Designing a minibinder against a bacterial serine/threonine protein kinase, step by step

The target is a non-specific serine/threonine protein kinase from Propionibacteriales, and the sequence shown may be one domain of it. Kinases of this family transfer phosphate groups onto serine and threonine side chains. Every structure and outcome below is computed from models of target and binder together; none is measured.

Target sequence: MWARAEWGALVQLQPSPVRVPFPVSFDSNELLMEFIDDGEGNAAPRLAQVRPDPEALDTLWRQFREIVLALAATGHTHGDLSPYNLLVAPGVDGSPHGQLVVIDLPQLVDVVVNPDGFDYLRRDIVNVATWFAARRAQADAESLFAEAVAVLY

Starting binder, a minibinder of 69 residues: RRRRYRFVSDEGADGTDDGWRYRFASRATIAKFADEFVAEFAKSKEADPADVKQFKEAFEEFKEEEAAR

Predicted starting complex, target first:
Amino acid sequence: MWARAEWGALVQLQPSPVRVPFPVSFDSNELLMEFIDDGEGNAAPRLAQVRPDPEALDTLWRQFREIVLALAATGHTHGDLSPYNLLVAPGVDGSPHGQLVVIDLPQLVDVVVNPDGFDYLRRDIVNVATWFAARRAQADAESLFAEAVAVLY
Amino acid sequence: RRRRYRFVSDEGADGTDDGWRYRFASRATIAKFADEFVAEFAKSKEADPADVKQFKEAFEEFKEEEAAR
Repeated sequence: MWARAEWGALVQLQPSPVRVPFPVSFDSNELLMEFIDDGEGNAAPRLAQVRPDPEALDTLWRQFREIVLALAATGHTHGDLSPYNLLVAPGVDGSPHGQLVVIDLPQLVDVVVNPDGFDYLRRDIVNVATWFAARRAQADAESLFAEAVAVLY
Repeated sequence: RRRRYRFVSDEGADGTDDGWRYRFASRATIAKFADEFVAEFAKSKEADPADVKQFKEAFEEFKEEEAAR
């Protein structure tokens, strides 16, 4: 049941530093969660939809790296990560470059238990790193993968 | 999956792209009605006592963050 799986993932990630929509309530197949807005009442744009300048791009890459490592510290990876599953919202701390928010979590993968877990981890990293590299950020996917593997052990 | 956030509102607009109903509330609404949300969660058959405690703490942090904005 996909709504239940997303609820479980959102709840599981609440202690972590990874920003996800706050899970407000769950009843049957209805999930109430935080609306991630752009500071003006409209939906926050997806990473795929923004054009960051070089300074913002470097800041967002660092946040993405931190997200990958924080998920790995819980033994997980997203399982279907892409620039479309990351929102760029106003930071709750007022950061001028925005804050990444991870969405679409019902397929959260236990990297160690799942036989394909390291393939999912690598794919999640590559899918997003490719977007950054195409925009000339220093996005070293293999280095990040190695860091994430080190955190899992 | 991309379509999950296509129709988002401040007061829980209905979206059924994947056969699931998703509703949304703003940070301000969540903070304002936190006690009511915690009480409703505690009555749900989906909650256990550890989850209720965790959410109560998470809602208090949420309220503090929102007040600081």

The starting design has one short strand and two helices joined by loops. Its strand, residues 21 to 25, lies along the target's strand from Asn29 to Phe35, and the two are joined by backbone hydrogen bonds. Both helices turn greasy side chains toward the target's Trp7, Phe22, Val24 and Leu32. Charged residues work around this core: binder Arg23 and Arg27 pair with target Glu30 and Glu34, while binder Arg1 and Arg4, near the start of the chain, reach target acids including Asp80 and Asp104.

Each step applies one or two mutations to the working design, the best version so far. A mutated version replaces it only if the prediction ranks it higher.

1. Binder arginine 4 to lysine keeps a positive charge in the first loop, while aspartate 14 to arginine reverses one further along. What do the two do together?
Result: Computed binding stays level, and the working design is kept. Arg4 had salt bridges with target Glu6 and Asp104, and Asp14 sat near the like-charged Glu30. Neither replacement holds a steady contact. The lost salt bridges probably count for little, though opposing effects could be hidden in the pair.

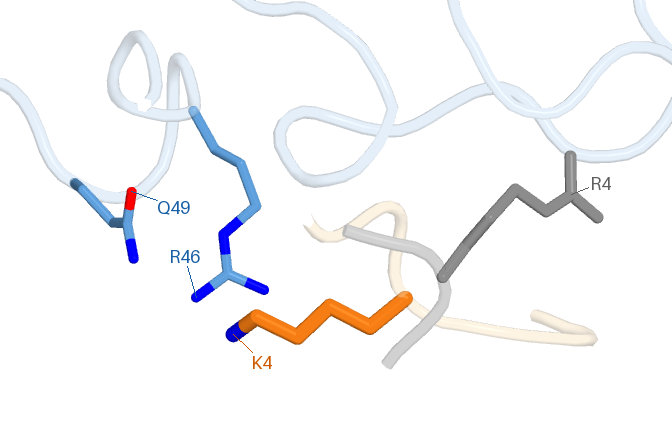
Close-up of arginine 4 to lysine, with the old binder laid onto the new pose, near target Arg46 and Gln49; the old side chain is gray, the new one orange and the target's residues blue. Each close-up shows one of several predicted models, with close polar atoms joined by dashes; some don't hold up in repeat predictions, and the text doesn't count them.

2. Tyrosine 5 to phenylalanine removes a hydroxyl from the same first loop. Does the binder miss it?
Result: The modelled interface is essentially unchanged, so the mutation is not carried forward. Tyr5 rested against target Ile103, and Phe5 has no steady contact. Elsewhere, binder Trp20 gains a contact with target Ser28. Position 5 seems to be a minor contributor at the edge.

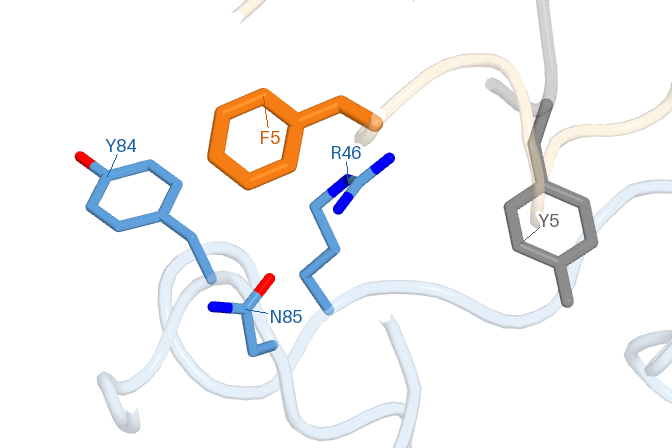
Close-up of tyrosine 5 to phenylalanine, with the old binder laid onto the new pose, near target Arg46, Tyr84 and Asn85.

3. Glutamate 46 sits in the loop between the two helices. What if it becomes tryptophan, trading charge for a large aromatic ring?
Result: Computed binding neither rises nor falls, and the working design stands. Glu46 made a salt bridge with target Arg4 and lay against Phe26. Trp46 touches the same two residues without the salt bridge. Its broad ring surface may make up for the missing charge.

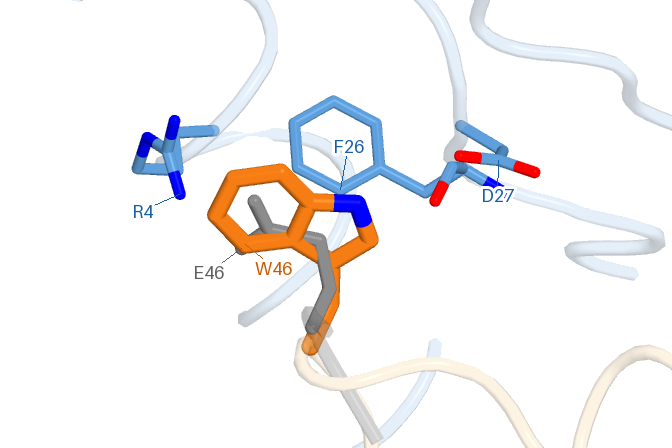
Close-up of glutamate 46 to tryptophan beside target Arg4, Phe26 and Asp27.

4. Phenylalanine 62 to tyrosine adds one hydroxyl to a ring on helix 2. Is that a small matter?
Result: The modelled interface deteriorates, and the mutation is dropped. Phe62 had packed against target Phe22. With tyrosine, the model does not settle on a reliable placement, so its new contacts cannot be read. A polar hydroxyl is probably unwelcome next to a greasy ring.

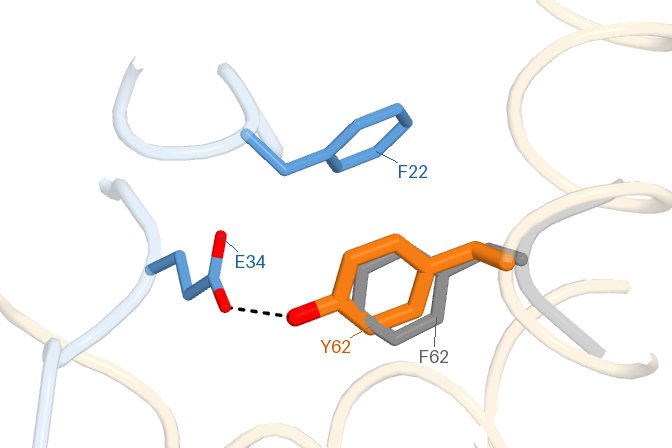
Close-up of phenylalanine 62 to tyrosine near target Phe22 and Glu34.

5. Phenylalanine 37, on helix 1, faces the target's strands. Can methionine, greasy but without a ring, take its place?
Result: Computed binding goes down, and phenylalanine stays. It had packed against target Val24 and Leu32. Here too the mutant has no reliably modelled placement. Since methionine is also greasy, the shape and bulk of the aromatic ring may be what matters.

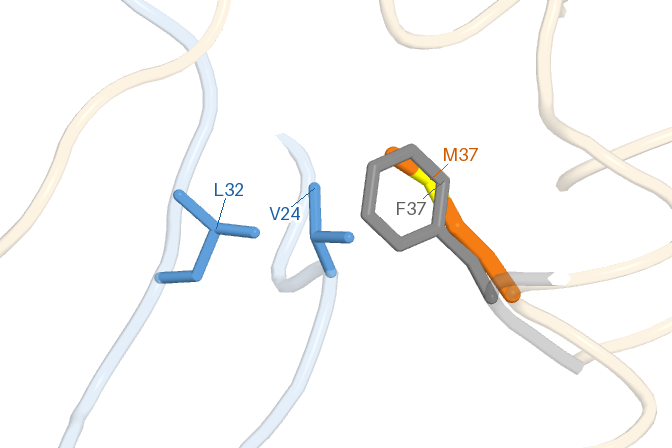
Close-up of phenylalanine 37 to methionine near target Val24 and Leu32.

6. Arginine 2 to glutamate reverses a charge near the start of the chain. Does the interface notice?
Result: No real change is predicted, and the working design remains. Neither side chain has a steady target contact. The pose does shift: binder Trp20 gains target Ser28, Phe55 gains Val24, and Glu46 loses Phe26. A charge that touches nothing would be expected to matter little.

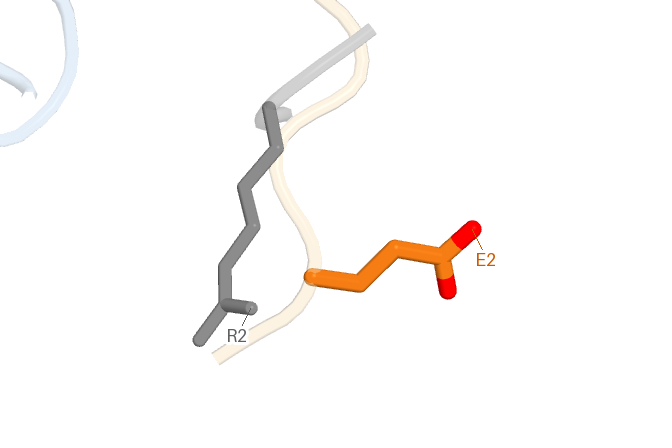
Close-up of arginine 2 to glutamate, with the old binder laid onto the new pose; no target residue is close enough to be drawn.

7. Phenylalanine 55, on helix 2, becomes leucine, which is smaller but still greasy. Is the ring needed here?
Result: The modelled interface improves, and leucine 55 joins the working design. Phe55 had packed on target Trp7 and Pro23; Leu55 keeps Trp7 but gives up Pro23. Binder Arg2 also gains a hydrogen bond to target Ser82. Perhaps the smaller side chain fits more comfortably, but the contacts do not show this directly.

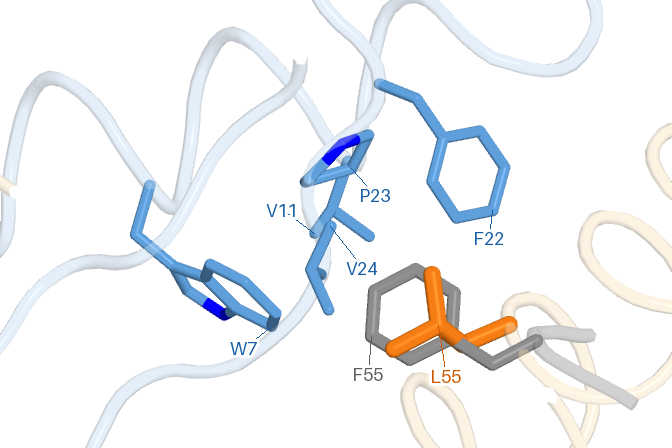
Close-up of phenylalanine 55 to leucine near target Trp7, Val11, Phe22, Pro23 and Val24.

8. Tyrosine 5 to phenylalanine returns, now with tryptophan 20 to arginine, in the loop just before the strand. What does the pair do?
Result: Computed binding goes up, and both mutations are carried forward. Trp20 had lain across target Ala3, Phe26, Asp27, Asn29 and Glu30; Arg20 packs on Trp2 and forms a salt bridge with Asp104. Phe5 loses Ile103. The pose shifts, and binder Tyr22 gains target Trp2 and a hydrogen bond to Glu6, while binder Glu46 loses its salt bridge with target Arg4. Tyrosine 5 to phenylalanine alone changed nothing earlier, so arginine 20 is the likelier source, though it was not tested alone.

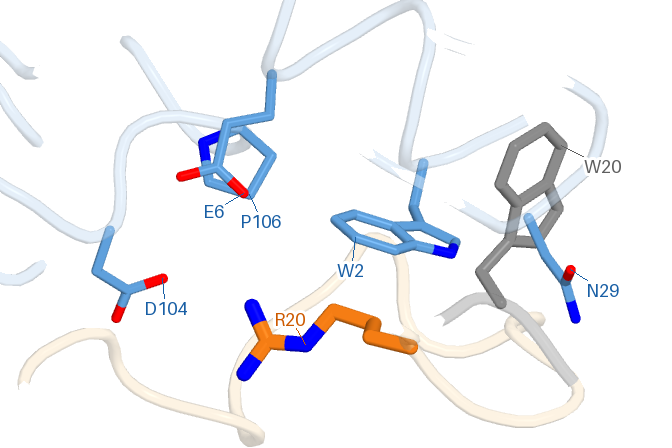
Close-up of tryptophan 20 to arginine, with the old binder laid onto the new pose, near target Trp2, Glu6, Asn29, Asp104 and Pro106.

9. Arginine 6 to serine removes a charge from the first loop, and arginine 20 to lysine keeps one near the strand. Does the combination matter?
Result: The modelled interface holds steady, and the working design is unchanged. Position 6 has no steady contact before or after. Lys20 still packs on target Trp2 but lacks arginine's salt bridge with Asp104. That bridge appears to add little.

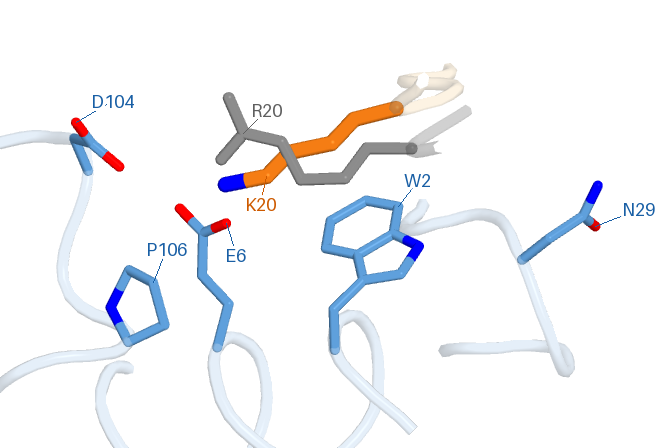
Close-up of arginine 20 to lysine near target Trp2, Glu6, Asn29, Asp104 and Pro106.

10. Alanine 13 to glutamate places a negative charge in a loop before the strand. Does it find a partner?
Result: Computed binding is about the same, so alanine stays. Neither residue touches the target steadily. Elsewhere, binder Glu46 gains target Ser28 while binder Asp48 loses a salt bridge with target Arg4. The position seems to lie outside the working interface.

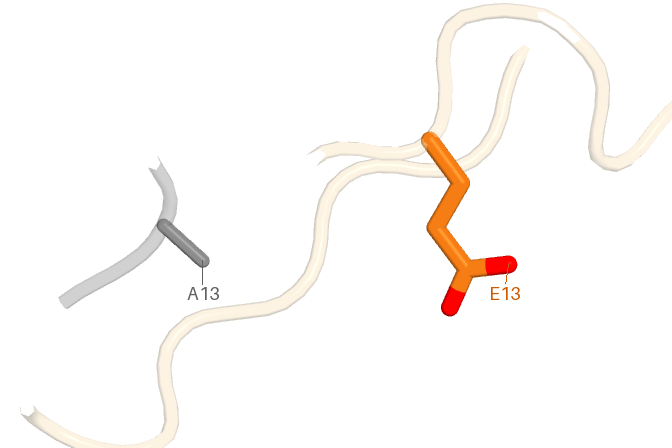
Close-up of alanine 13 to glutamate, with the old binder laid onto the new pose; no target residue is close enough to be drawn.

11. Arginine 20 to lysine is now tried alone. Does it behave as it did in company?
Result: Again the prediction barely moves, and arginine is kept. Lys20 retains target Trp2 and loses the salt bridge with Asp104, just as before. Either long, positively charged side chain appears to serve here.

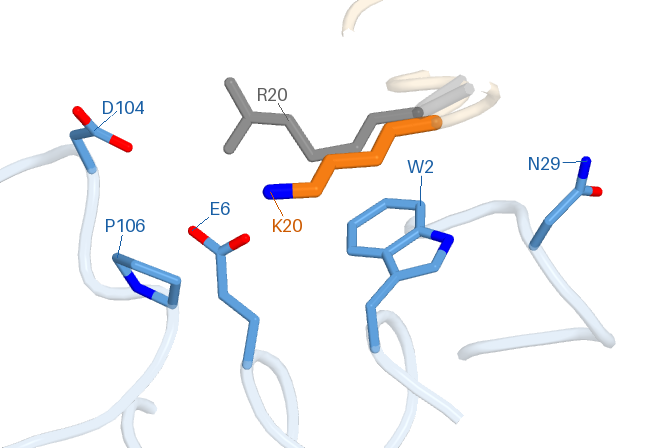
Close-up of arginine 20 to lysine, tested alone, near target Trp2, Glu6, Asn29, Asp104 and Pro106.

12. Arginine 27 to glutamine removes a charge from helix 1, while leucine 55 to lysine adds one to helix 2. How does the interface take both?
Result: Computed binding drops sharply, and both are rejected. Gln27 keeps its packing on target Glu34 and swaps the salt bridge for a hydrogen bond. Lys55 still packs on Trp7 and Phe22, adds Val24, and bonds to the backbone of Pro23. The pose shifts, however, and binder Phe41 loses target Ser25 and Phe26. A charge among greasy residues is a plausible problem, but the pair cannot divide the blame.

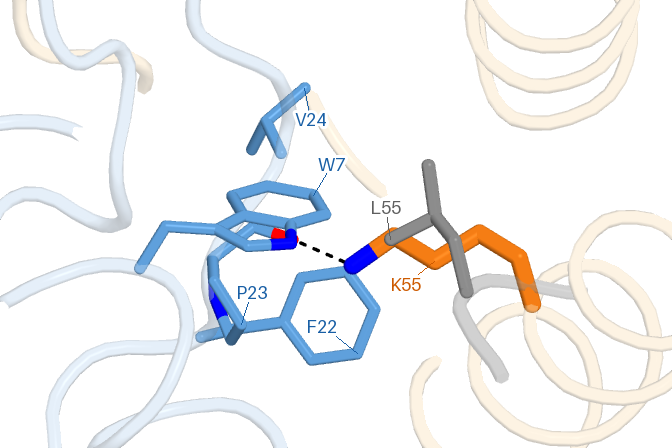
Close-up of leucine 55 to lysine, from the paired step, near target Trp7, Phe22, Pro23 and Val24.

13. What does leucine 55 to lysine do by itself?
Result: The modelled interface deteriorates, though less severely than with the pair, and leucine stays. Lys55 again packs on target Trp7 and Phe22 and bonds to the backbone of Pro23, while Phe41 again loses Ser25 and Phe26. A charged group probably suits this greasy patch poorly. The comparison suggests that changing Arg27 added to the earlier loss.

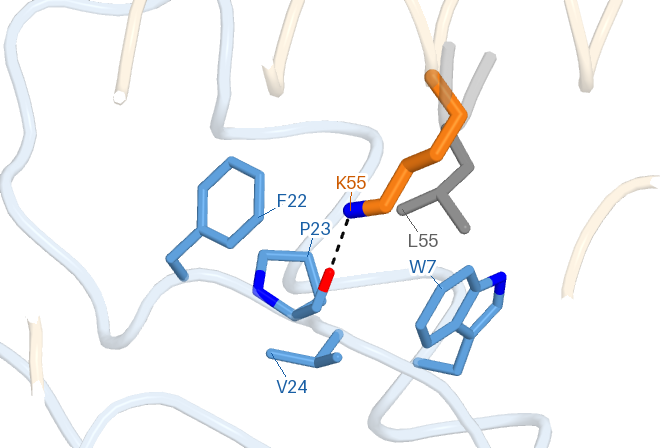
Close-up of leucine 55 to lysine, tested alone, near target Trp7, Phe22, Pro23 and Val24.

14. Tyrosine 22 to serine shrinks a strand residue, and phenylalanine 59 to tryptophan enlarges one on helix 2. Do they balance?
Result: Computed binding falls steeply, and the working design is kept. Tyr22 had packed on target Trp2, Leu31 and Met33 and bonded to Glu6; Ser22 only grazes Leu31 and Met33. Trp59 keeps Phe22 and adds Val24. Backbone hydrogen bonds from binder Gly19 and Arg21 to target Asn29 also disappear. The lost tyrosine surface is a likely cause, but tryptophan's share is unknown.

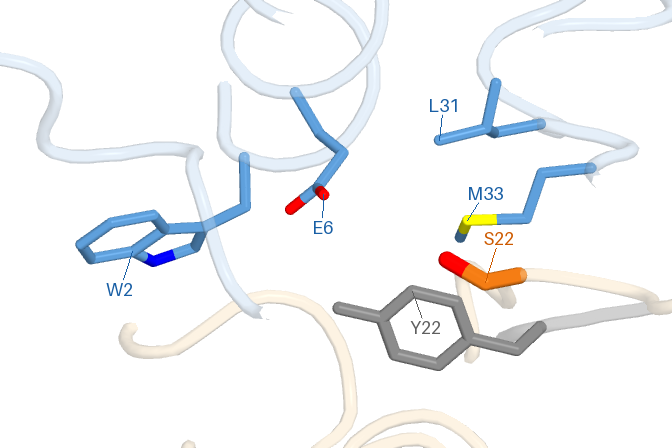
Close-up of tyrosine 22 to serine near target Trp2, Glu6, Leu31 and Met33.

15. Alanine 13 to serine is a mild loop change; alanine 58 to glutamate brings a charge to helix 2. What follows?
Result: The modelled interface gets worse, and neither mutation is kept. Position 13 remains without steady contact. Glu58 touches target Gln14 and Phe22, just as Ala58 did. Its charge beside greasy Phe22 is the likelier trouble, although the two mutations were not separated.

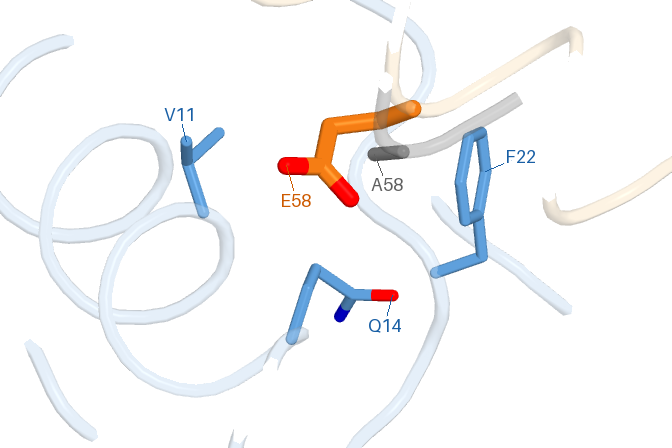
Close-up of alanine 58 to glutamate near target Val11, Gln14 and Phe22.

16. Glutamate 11 to glutamine and glutamate 46 to methionine each remove a negative charge from a loop. Does the binder need either?
Result: Computed binding stays where it was, and so does the working design. Gln11 just grazes target Phe35. Glu46 had packed on Phe26 and Asp27 and bonded to the backbone of Ser28; Met46 packs on all three. Relief from the like charge of Asp27 may offset the lost hydrogen bond.

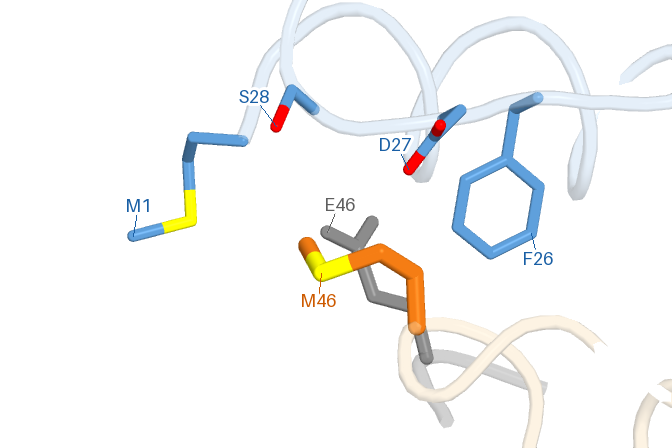
Close-up of glutamate 46 to methionine near target Met1, Phe26, Asp27 and Ser28.

17. Arginine 21 to tyrosine changes the first strand residue from charged to aromatic. Does the strand pairing care?
Result: The prediction is flat, and arginine remains. Both versions pack on target Glu30 and keep the backbone hydrogen bonds with Asn29 and Leu31. Those bonds do not depend on side-chain identity, which probably explains the tolerance.

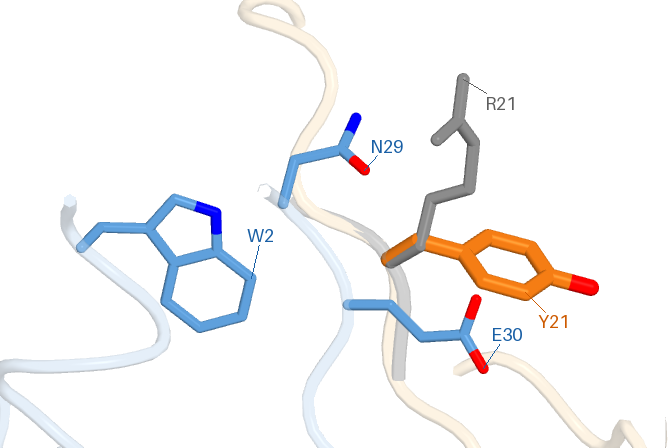
Close-up of arginine 21 to tyrosine near target Trp2, Asn29 and Glu30.

18. Phenylalanine 59 to methionine replaces a ring on helix 2 with a greasy chain. Is this like the change at position 37?
Result: The modelled interface improves, and methionine 59 enters the working design. Both side chains pack on target Phe22, so the listed contacts do not explain the gain. Methionine's slimmer shape may simply fit better.

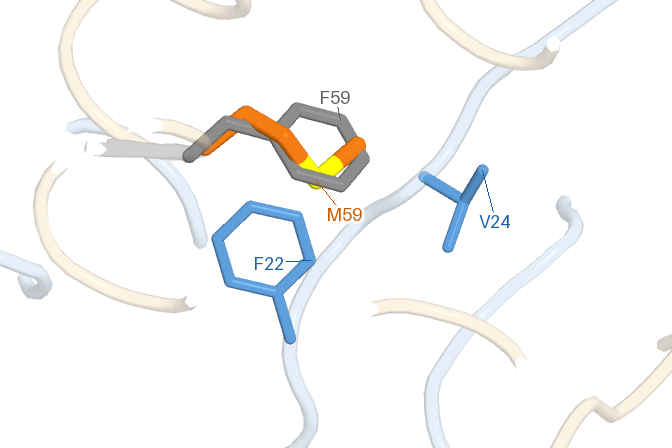
Close-up of phenylalanine 59 to methionine near target Phe22 and Val24.

19. Alanine 47, in the loop between the helices, only grazes the target. Would leucine's extra greasy surface help?
Result: Computed binding drops sharply, and alanine stays. Leu47 does pack on target Phe26, where Ala47 scarcely reached, but binder Asp48 loses its salt bridge with target Arg4. That loss also occurred in the level alanine 13 to glutamate step, so it is not enough by itself. Leucine's bulk may be hard to accommodate.

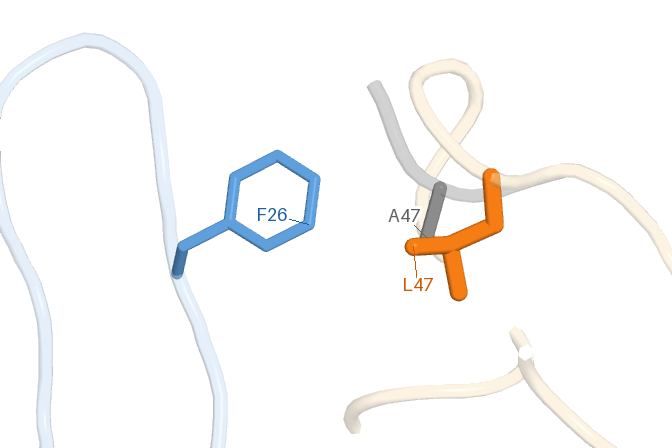
Close-up of alanine 47 to leucine near target Phe26.

The best design is therefore the one holding phenylalanine 5, arginine 20, leucine 55 and methionine 59. It is predicted to bind far better than the start.

Final binder: RRRRFRFVSDEGADGTDDGRRYRFASRATIAKFADEFVAEFAKSKEADPADVKQLKEAMEEFKEEEAAR

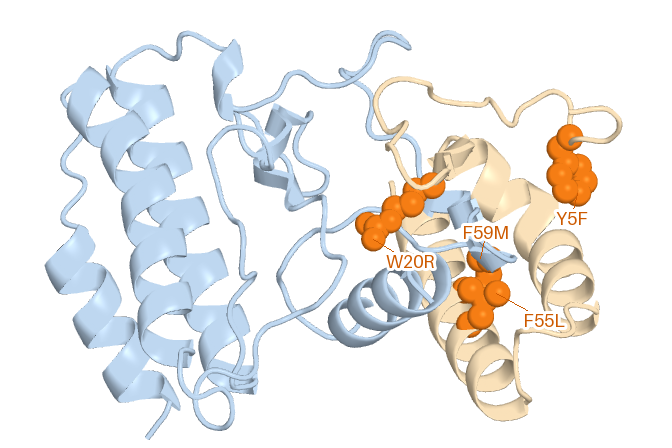
The whole final complex, with the target pale blue, the binder pale orange and the side chains that differ from the start shown as orange spheres.

What this target wants from a binder

The predictions favor a strand laid along target residues Asn29 to Phe35, held by backbone hydrogen bonds. Side chains there are not all equal: position 21 accepts arginine or tyrosine, while tyrosine 22 looks worth keeping, with the doubt that its loss was tested only alongside another mutation.

Against Trp7, Phe22, Val24 and Leu32, the helices need greasy side chains of the right shape. Phenylalanine is favored at positions 37 and 62, leucine at 55 and methionine at 59. Avoid lysine at 55 and a tyrosine hydroxyl at 62. Glutamate at 58 is also suspect, though it was never isolated.

Around the edge, a long positive side chain suits position 20, where arginine and lysine perform alike. Arginine 27, facing Glu34, is probably useful too, on indirect evidence. Position 46 tolerates glutamate, tryptophan or methionine, but neighboring position 47 should stay small. Positions 2, 5 and 13 offer little to gain from the changes tried.

Finally, more contacts do not guarantee a better prediction: leucine 47 gains one and fares far worse, while leucine 55 gives one up and fares better. Fit and chemical match are the better guides.